Reading a minibinder interface on a DUF5655 protein

The target is a DUF5655 domain-containing protein from Planctomycetota, possibly just one domain of it.

Target sequence: MSDDFQSRLESAIARGRRRAEHEASQERQKEMSEEELKRLHTSYRLSLSEQIETAVRRVADHFPGFRYESVFGEEGWGAACYRDDLRLDAGRRTNLYSRLELVIRPYSDLRVLDLKGKGTVMNRELFNRTHYTKIAEVETEDFSQLIDSWAIEYAEMYSAKSSTS

Starting minibinder, 65 residues: SDEEIVRAALQNPNPEVRELAARLNPAQLAVYANLYRRAKASGGSFVGDKTEDEMIIILLKLALQ

The two are predicted to dock like this:
């Protein structure tokens, strides 16, 4: 009886301490300096842009005629793959352009990690997407899964479209 | 290596490259080295017909951001 009360009391005190430690940790994270956020953003952008290069290169390698390029500029860091085709319909010449571009956008005043993806298949835009998360709240795996998912989706759509022409 | 890439920028015959590289801290120089390796691996296509020095200047400026 008294042992049960003492045990409950000790457990409640331990829970209170863990809660206080958790709240203190969250408060320190909310106070990250601009310099710390930029360093963290650069680290994420560097690693995720390498994964983008891998994913986009794999798409390019699966489809003959795609050219690959790395993207390093004001638009962001990442990669693209693209191809040009010519189609003759009823005596008309039409240039068909296909492109997949994935980039991690530059650091901005919104303090987010920003993934942008654009996909075009044979002159038709499939997607123009942005996914972003506050830098302090980033889970790298979420971005990694989106990068792979968007590249795979593009490959599926390109394969479907090129097979039915 | 990253150390060789950084040394080459800091000791580059082109004074514009040396001066720009000197403005980067060690973390920024590591970013530059990463970008340089990736740009060379892609065959330099991301900047069109720019010279090696022009490419290096662009990458140093990106790392300085």
């Amino acid at each position: 009886m008294s042992d049960d009360f003492q045990s409950r009391l000790e457990s409640a005190i331990a829970r209170g301490r863990r809660r206080a430690e958790h709240e203190a940790s969250q408060e320190r994270q909310k106070e990250m300096s601009e310099e710390e956020l930029k360093r963290l953003h650069t680290s994420y952008r560097l690693s995720l842009s390498e994964q983008i290069e891998t994913a986009v290169r794999r798409v390019a390698d699966h489809f003959p005629g795609f050219r690959y390029e790395s993207v390093f500029g004001e638009e962001g860091w990442g990669a693209a793959c693209y191809r040009d085709d010519l189609r003759l319909d009823a005596g008309r010449r039409t240039n068909l352009y296909s492109r997949l571009e994935l980039v991690i956008r530059p650091y901005s005043d919104l303090r987010v990690l920003d993934l942008k993806g654009k996909g075009t298949v044979m002159n038709r835009e499939l997607f123009n997407r942005t996914h972003y998360t506050k830098i302090a709240e980033v889970e790298t795996e979420d971005f990694s899964q989106l990068i792979d998912s968007w590249a795979i989706e593009y490959a599926e759509m390109y394969s479907a479209k090129s097979s039915t022409s | 290596s990253d150390e060789e890439i950084v040394r080459a920028a800091l000791q580059n015959p082109n004074p514009e490259v040396r001066e720009l590289a000197a403005r980067l801290n060690p973390a920024q120089l590591a970013v530059y080295a990463n970008l340089y390796r990736r740009a060379k691996a892609s065959g330099g296509s991301f900047v069109g017909d720019k010279t090696e020095d022009e490419m290096i200047i662009i990458l140093l400026k990106l790392a300085l951001q």

The site on the target combines a helical face running from R39 to R57, strand residues including Y68 to S70, R99 and E101, and a loop carrying the aromatic F72 and W77.

All structures here are computed, and every verdict on binding is inferred from them rather than measured. Substitutions are always in the binder. Each mutant is made from and compared with the baseline, the best design so far, which changes only where stated.

Problem 1. Binder R38, on helix 3, hydrogen-bonds to target S49, pairs with E53 and lies against E50 and F72. Binder S42 grazes target S70. What follows from R to Q at position 38 and S to Q at position 42?

Solution. The pair is predicted to be damaging. No reliable complex emerges, so new contacts are unknown, though losing the salt bridge may contribute.

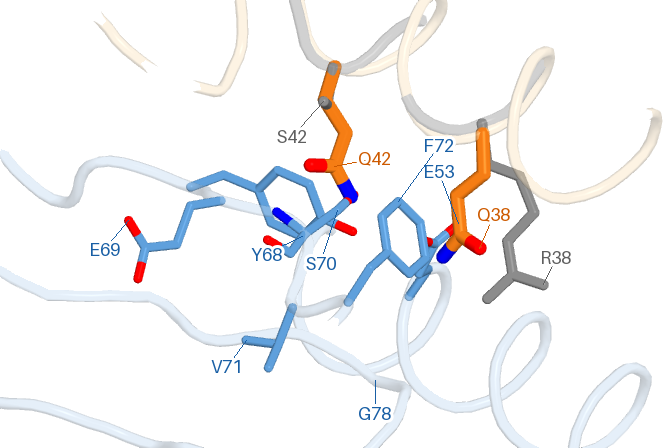
R to Q at position 38 and S to Q at position 42, overlaid on the earlier pose, with old side chains gray, new ones orange and target residues, including E53, S70 and F72, blue. Throughout, dashed lines are the polar contacts of just the one model drawn; the text counts only contacts that most of the models share.

Problem 2. On helix 3, V31 touches target W77, N34 meets target L46 and E50, and L35 rests on target F72 and W77. What about V to A at position 31, N to R at position 34 and L to A at position 35?

Solution. This mutant is expected to be a weaker binder, and its placement is uncertain. The alanines may leave the aromatic rings poorly covered, but no substitution is isolated.

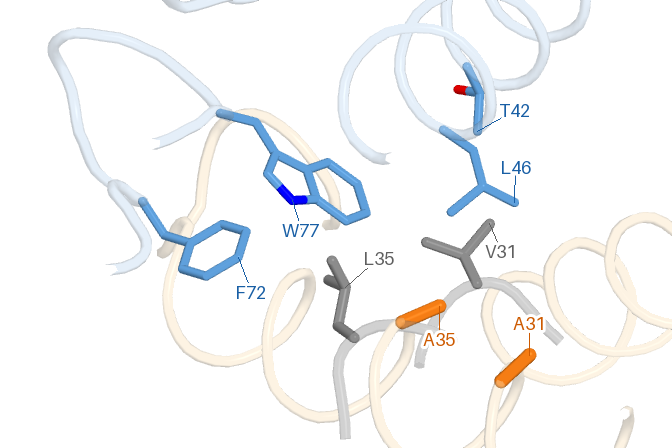
Alanines at positions 31 and 35, near target L46, F72 and W77.

Problem 3. R38 bonds to target S49 and E53, while L62, on helix 4, contacts target F72 and G73. How do R to T at position 38 and L to F at position 62 fare?

Solution. Together they are predicted to be damaging. Without a trustworthy pose, threonine's shorter reach and phenylalanine's bulk both remain suspects.

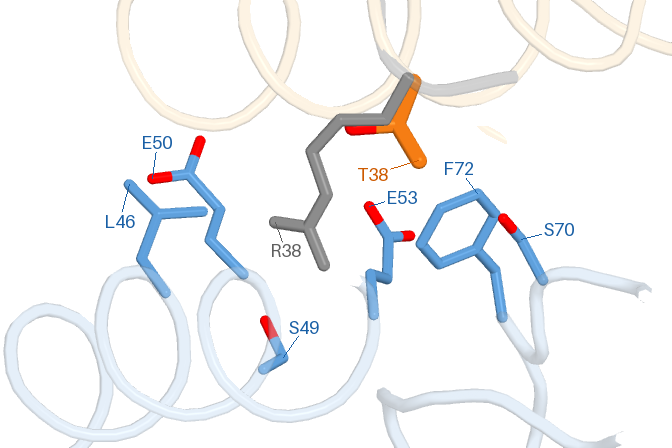
R to T at position 38, overlaid on the earlier pose near target S49 and E53.

Problem 4. What does R to N at position 38 do alone, given the arginine's bonds to target S49 and E53?

Solution. A weaker binder is expected, with no dependable pose. Asparagine is polar, but probably too short and lacking the charge this acidic patch favors.

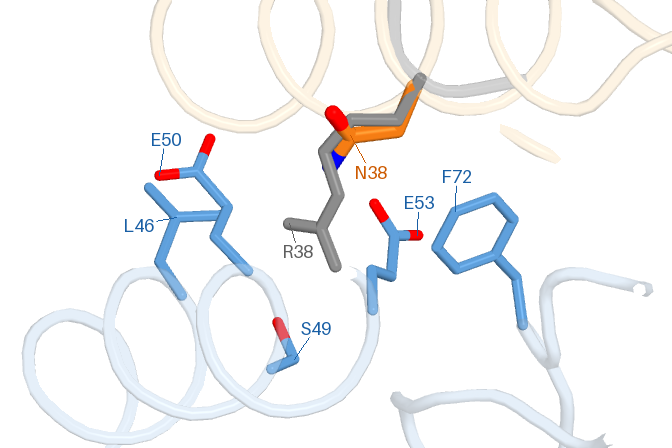
R to N at position 38, overlaid on the earlier pose near target E50 and E53.

Problem 5. V31 leans on target W77, and the binder's loop residue F46 on target F72. What comes of V to L at position 31 and F to M at position 46?

Solution. The combination is predicted to be damaging, and the binder cannot be placed reliably. Both positions stay hydrophobic, so shape may matter at one or both.

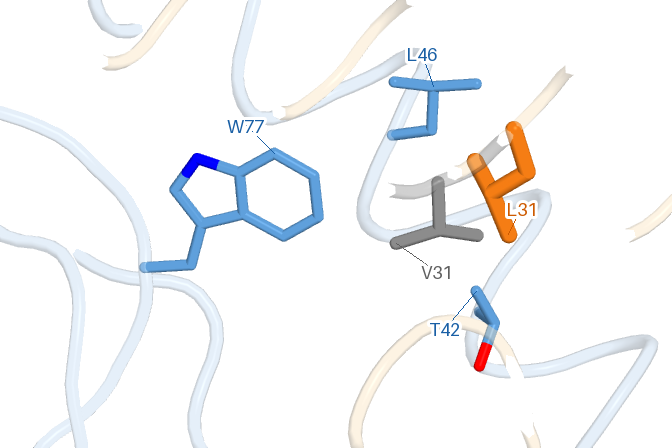
V to L at position 31, near target T42, L46 and W77.

Problem 6. A27, on helix 3, has no lasting contact, L35 touches target F72 and W77, and F46 shares that phenylalanine. What about A to E at position 27, L to I at position 35 and F to V at position 46?

Solution. The set is predicted to be advantageous and becomes the baseline. E27 forms a salt bridge with target R39, I35 keeps both rings, and V46 only brushes target E69 and S70. S42 now meets target Y68, while N34 loses its hydrogen bond to target E50. The new charge pair plausibly helps, but credit cannot be assigned.

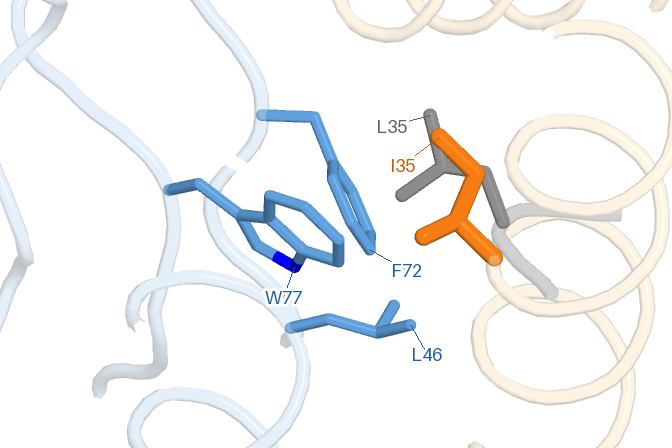
L to I at position 35, near target L46, F72 and W77.

Problem 7. S42, on helix 3, sits against target Y68. What is the effect of S to R at position 42?

Solution. The mutant is expected to be a weaker binder. R42 lands near target R57, and L62 leaves target F72. In this arrangement, the positive charges probably repel.

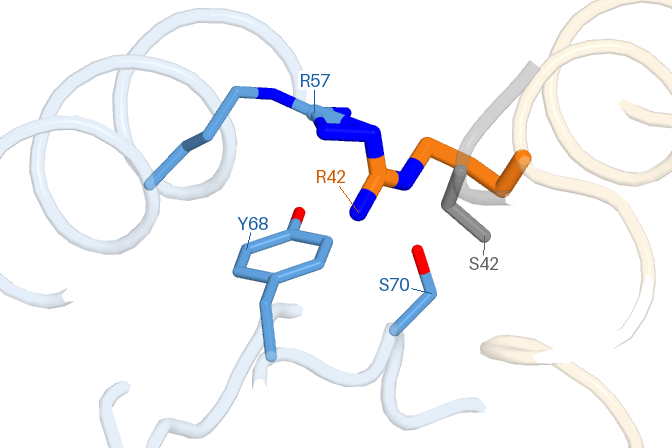
S to R at position 42, near target R57, Y68 and S70.

Problem 8. E27 pairs with target R39, S42 touches target Y68, and loop residue V47 skims target F72. How do E to D at position 27, S to R at position 42 and V to K at position 47 fare?

Solution. They are predicted to be tolerated, with little net change, and are not kept. The shorter D27 loses its partner, but K47 pairs with target E75. Backbone hydrogen bonds join R42 to target R57 and S45 to target S70. Gains and losses may cancel.

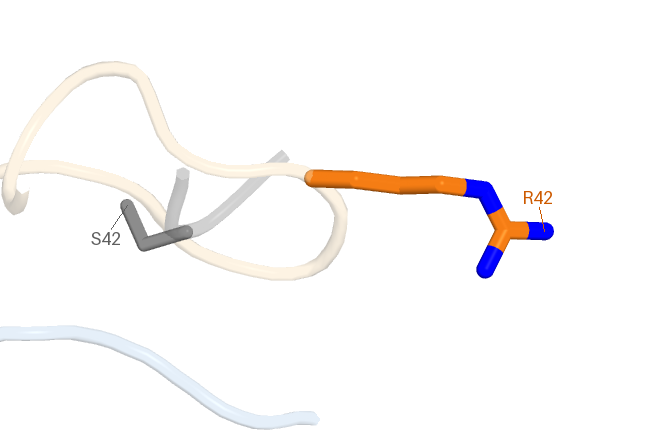
S to R at position 42, with the old binder overlaid on the new pose.

Problem 9. R38 now bonds to target S49, E53 and the L46 backbone, and lies along E50 and W77. What follows from R to G at position 38?

Solution. A much weaker binder is expected, and no credible complex forms. Glycine removes the whole side chain and may also loosen helix 3.

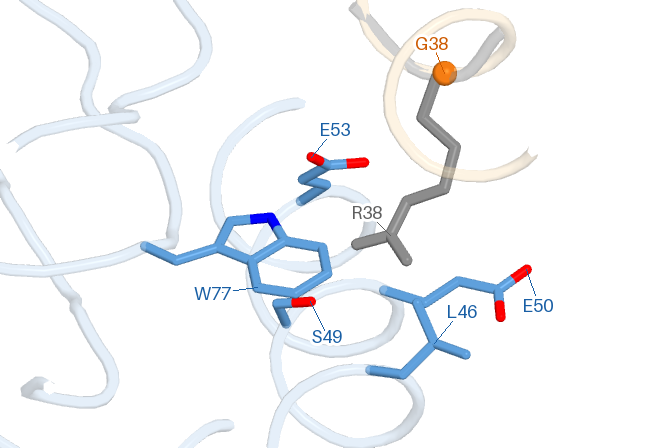
R to G at position 38, overlaid on the earlier pose near target L46, S49 and E53.

Problem 10. V31 now touches target T42, and R38 holds the same network. What about V to A at position 31 with R to P at position 38?

Solution. This is predicted to be severely damaging, leaving the pose unresolved. Proline cannot make arginine's bonds and may distort the helix, though the alanine's share is unknown.

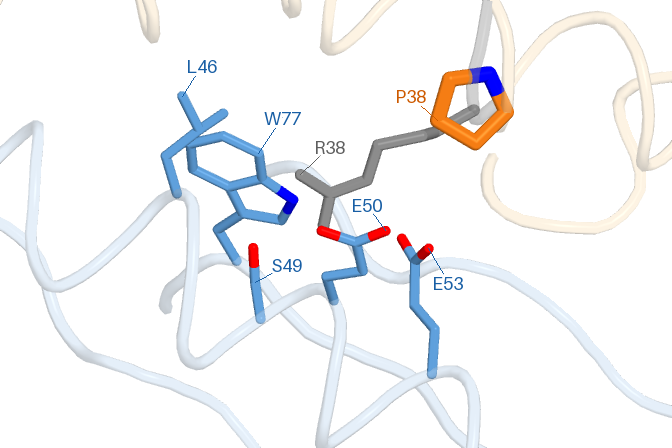
R to P at position 38, overlaid on the earlier pose near target S49, E53 and W77.

Problem 11. Target F72 is touched lightly by binder V47 and more fully by L62. What do V to K at position 47 and L to A at position 62 produce?

Solution. The mutant is expected to be a stronger binder, and both substitutions enter the baseline. A62 contacts target W77, K47 and S45 form backbone-to-backbone hydrogen bonds with target S70, and the G48 backbone bonds to target E69. The binder loop seems to settle along the target strand, through either substitution or both.

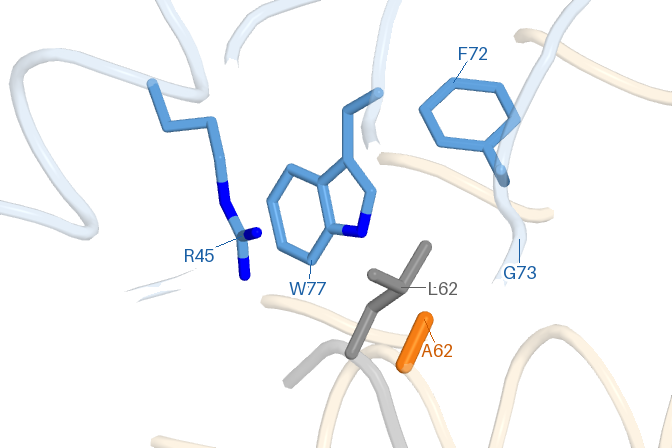
L to A at position 62, near target F72, G73 and W77.

Problem 12. K47 shares a backbone bond with target S70, and L59, on helix 4, rests on target F72. What about K to E at position 47 and L to Y at position 59?

Solution. The pair is predicted to be damaging. Y59 keeps the ring contact, but E47 disengages and G48 releases target E69. Nearby target glutamates may repel E47, although tyrosine could also disturb the loop.

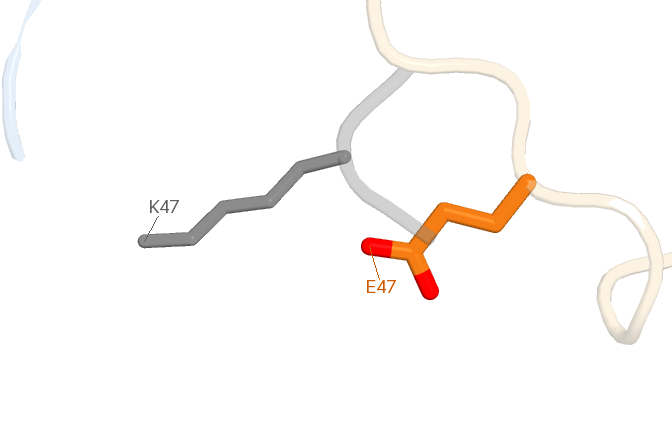
K to E at position 47, with the old binder overlaid on the new pose.

Problem 13. With L59 against target F72, what does L to F at position 59 do alone?

Solution. A weaker binder is expected. F59 still meets the ring, but K47 and G48 lose their bonds to target S70 and E69. The added bulk may nudge the loop off the strand.

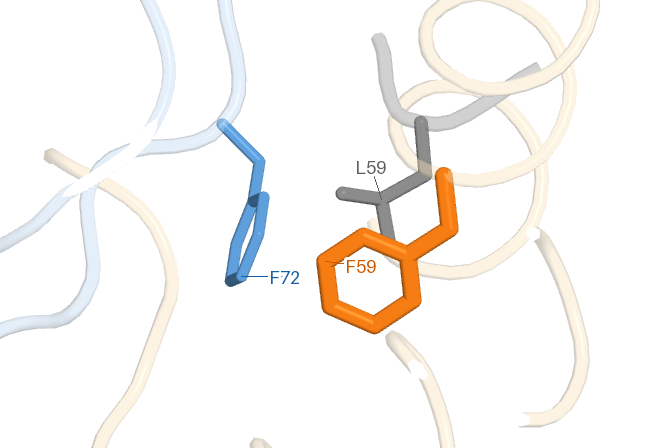
L to F at position 59, beside target F72.

Problem 14. N34 contacts target L46, and A62 contacts target W77. How do N to M at position 34 and A to D at position 62 fare?

Solution. They are predicted to be damaging. Both contacts persist and D62 adds a hydrogen bond to target W77, but G48 loses target E69. Placing a carboxylate against aromatics may cost more than the bond repays, though M34 could contribute.

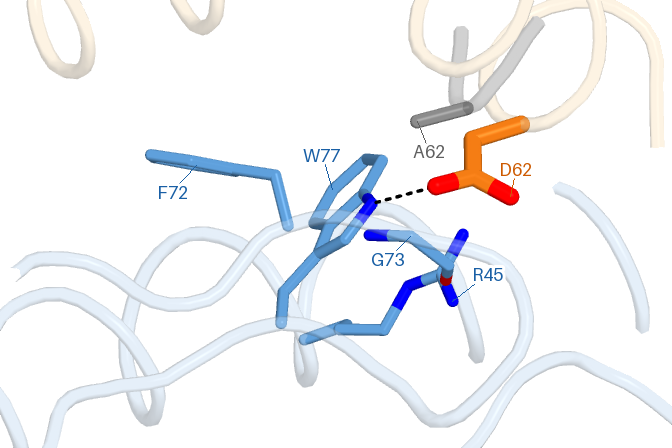
A to D at position 62, near target R45, F72 and W77.

Problem 15. In this baseline, I35 touches only target F72. What follows from I to L at position 35?

Solution. A far stronger binder is expected, and it becomes the baseline. L35 covers target F72 and W77, S45 bonds to the target Y68 backbone, and K47 lies along target E69 and V71. Contacts from R38 to target F72, S42 to target S70 and G48 to target E69 disappear. Leucine probably fits the rings and the helix better, suggesting the earlier gain came despite isoleucine.

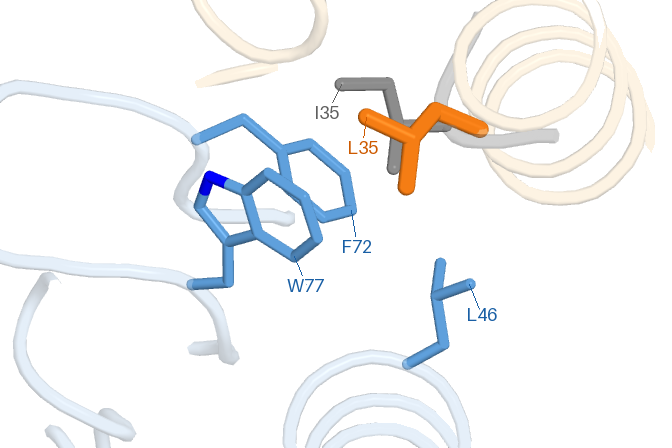
I to L at position 35, near target L46, F72 and W77.

Problem 16. Loop residue S45 hydrogen-bonds to the backbones of target Y68 and S70. What is the effect of S to K at position 45?

Solution. It is predicted to be strongly damaging. K45 keeps only the bond to target S70, and K47 moves away from target V71, R99 and its salt-bridge partner E101. New bonds from G48 to target E69 and Q65 to target G73 do not compensate. Serine's small hydroxyl likely positions the loop.

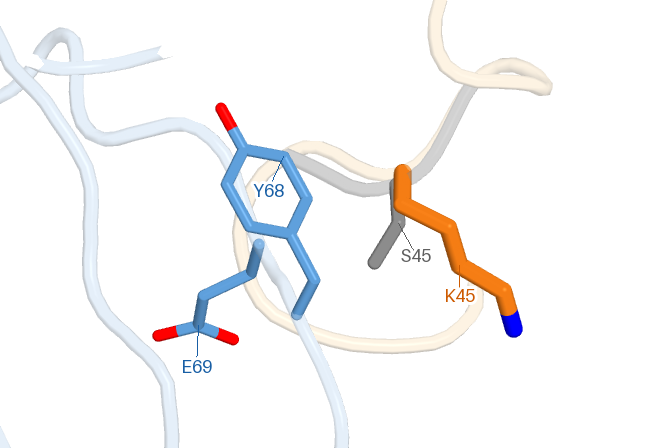
S to K at position 45, near target Y68 and E69.

Problem 17. S42 now bonds through its backbone to target R57, and loop residue D49 has no regular partner. What about S to R at position 42 with D to A at position 49?

Solution. This pair is predicted to be advantageous and joins the baseline. R42 keeps that bond, pairs with target E53, hydrogen-bonds to T54 and rests on Y68. Binder A49 stays unengaged. Unlike in Problem 7, the arginine finds an acidic partner, perhaps because the pose has shifted, but removing D49's charge may also matter.

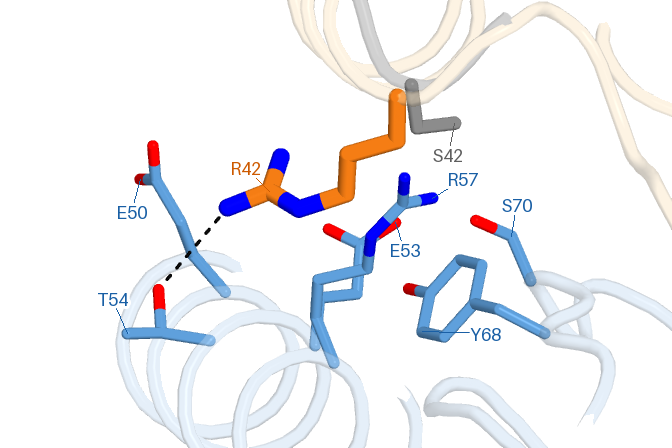
S to R at position 42, near target E53, T54, R57 and Y68.

Problem 18. A62 sits against target F72 and W77. What does A to R at position 62 do?

Solution. The mutant is expected to be a weaker binder. R62 keeps both rings, reaches target G73 and bonds to the target F72 backbone, so the contacts do not explain the loss. Partly burying a charge is one possible cost.

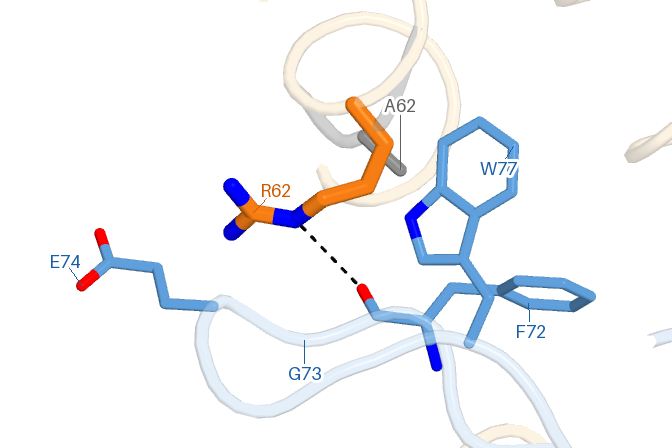
A to R at position 62, near target F72, G73 and W77.

Problem 19. E27 pairs with target R39, and R38 bonds to target L46, S49 and E53. What comes of E to R at position 27 and R to F at position 38?

Solution. The result is predicted to be highly damaging. R27 presses against the like charge of target R39, and F38 touches target L46 and E50 without polar bonds. N34 leaves target L46, and R42 loses its salt bridge. Both substitutions plausibly spoil the charge matching.

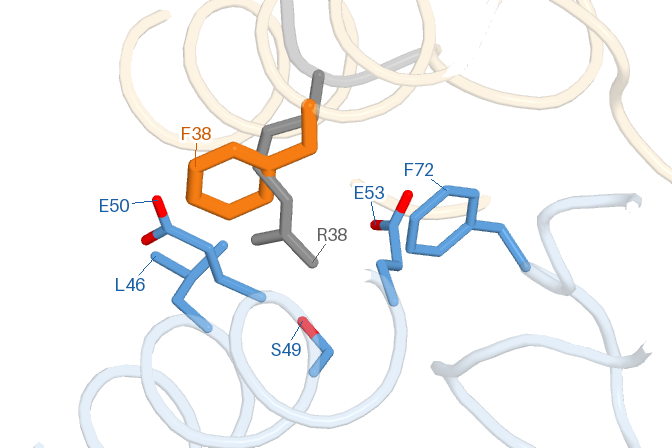
R to F at position 38, near target L46, E50 and E53.

The best design is the mutant of Problem 17, expected to be a far stronger binder than the start. It differs by E27, R42, V46, K47, A49 and A62.

Final sequence: SDEEIVRAALQNPNPEVRELAARLNPEQLAVYANLYRRAKARGGSVKGAKTEDEMIIILLKAALQ

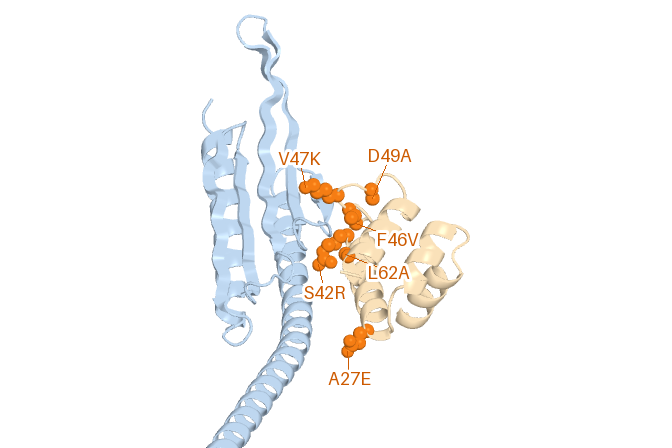
The final complex, with the target pale blue, the binder pale orange and side chains that differ from the start as orange spheres.

Against the target helix, the predictions favor arginine at binder position 38, bonding to target S49 and E53. Glutamate at 27 and arginine at 42 extend the charge pairing, though neither is shown to help alone, and the latter depends on context. Around target F72 and W77, they favor leucine at 35 and 59, with valine at 31 and a small alanine at 62. Along the target strand, they favor a loop held by backbone hydrogen bonds, with serine at 45 and probably lysine at 47, near target E75 and E101. They disfavor replacing R38, isoleucine at 35, lysine at 45, aromatic rings at 59 and charge at 62.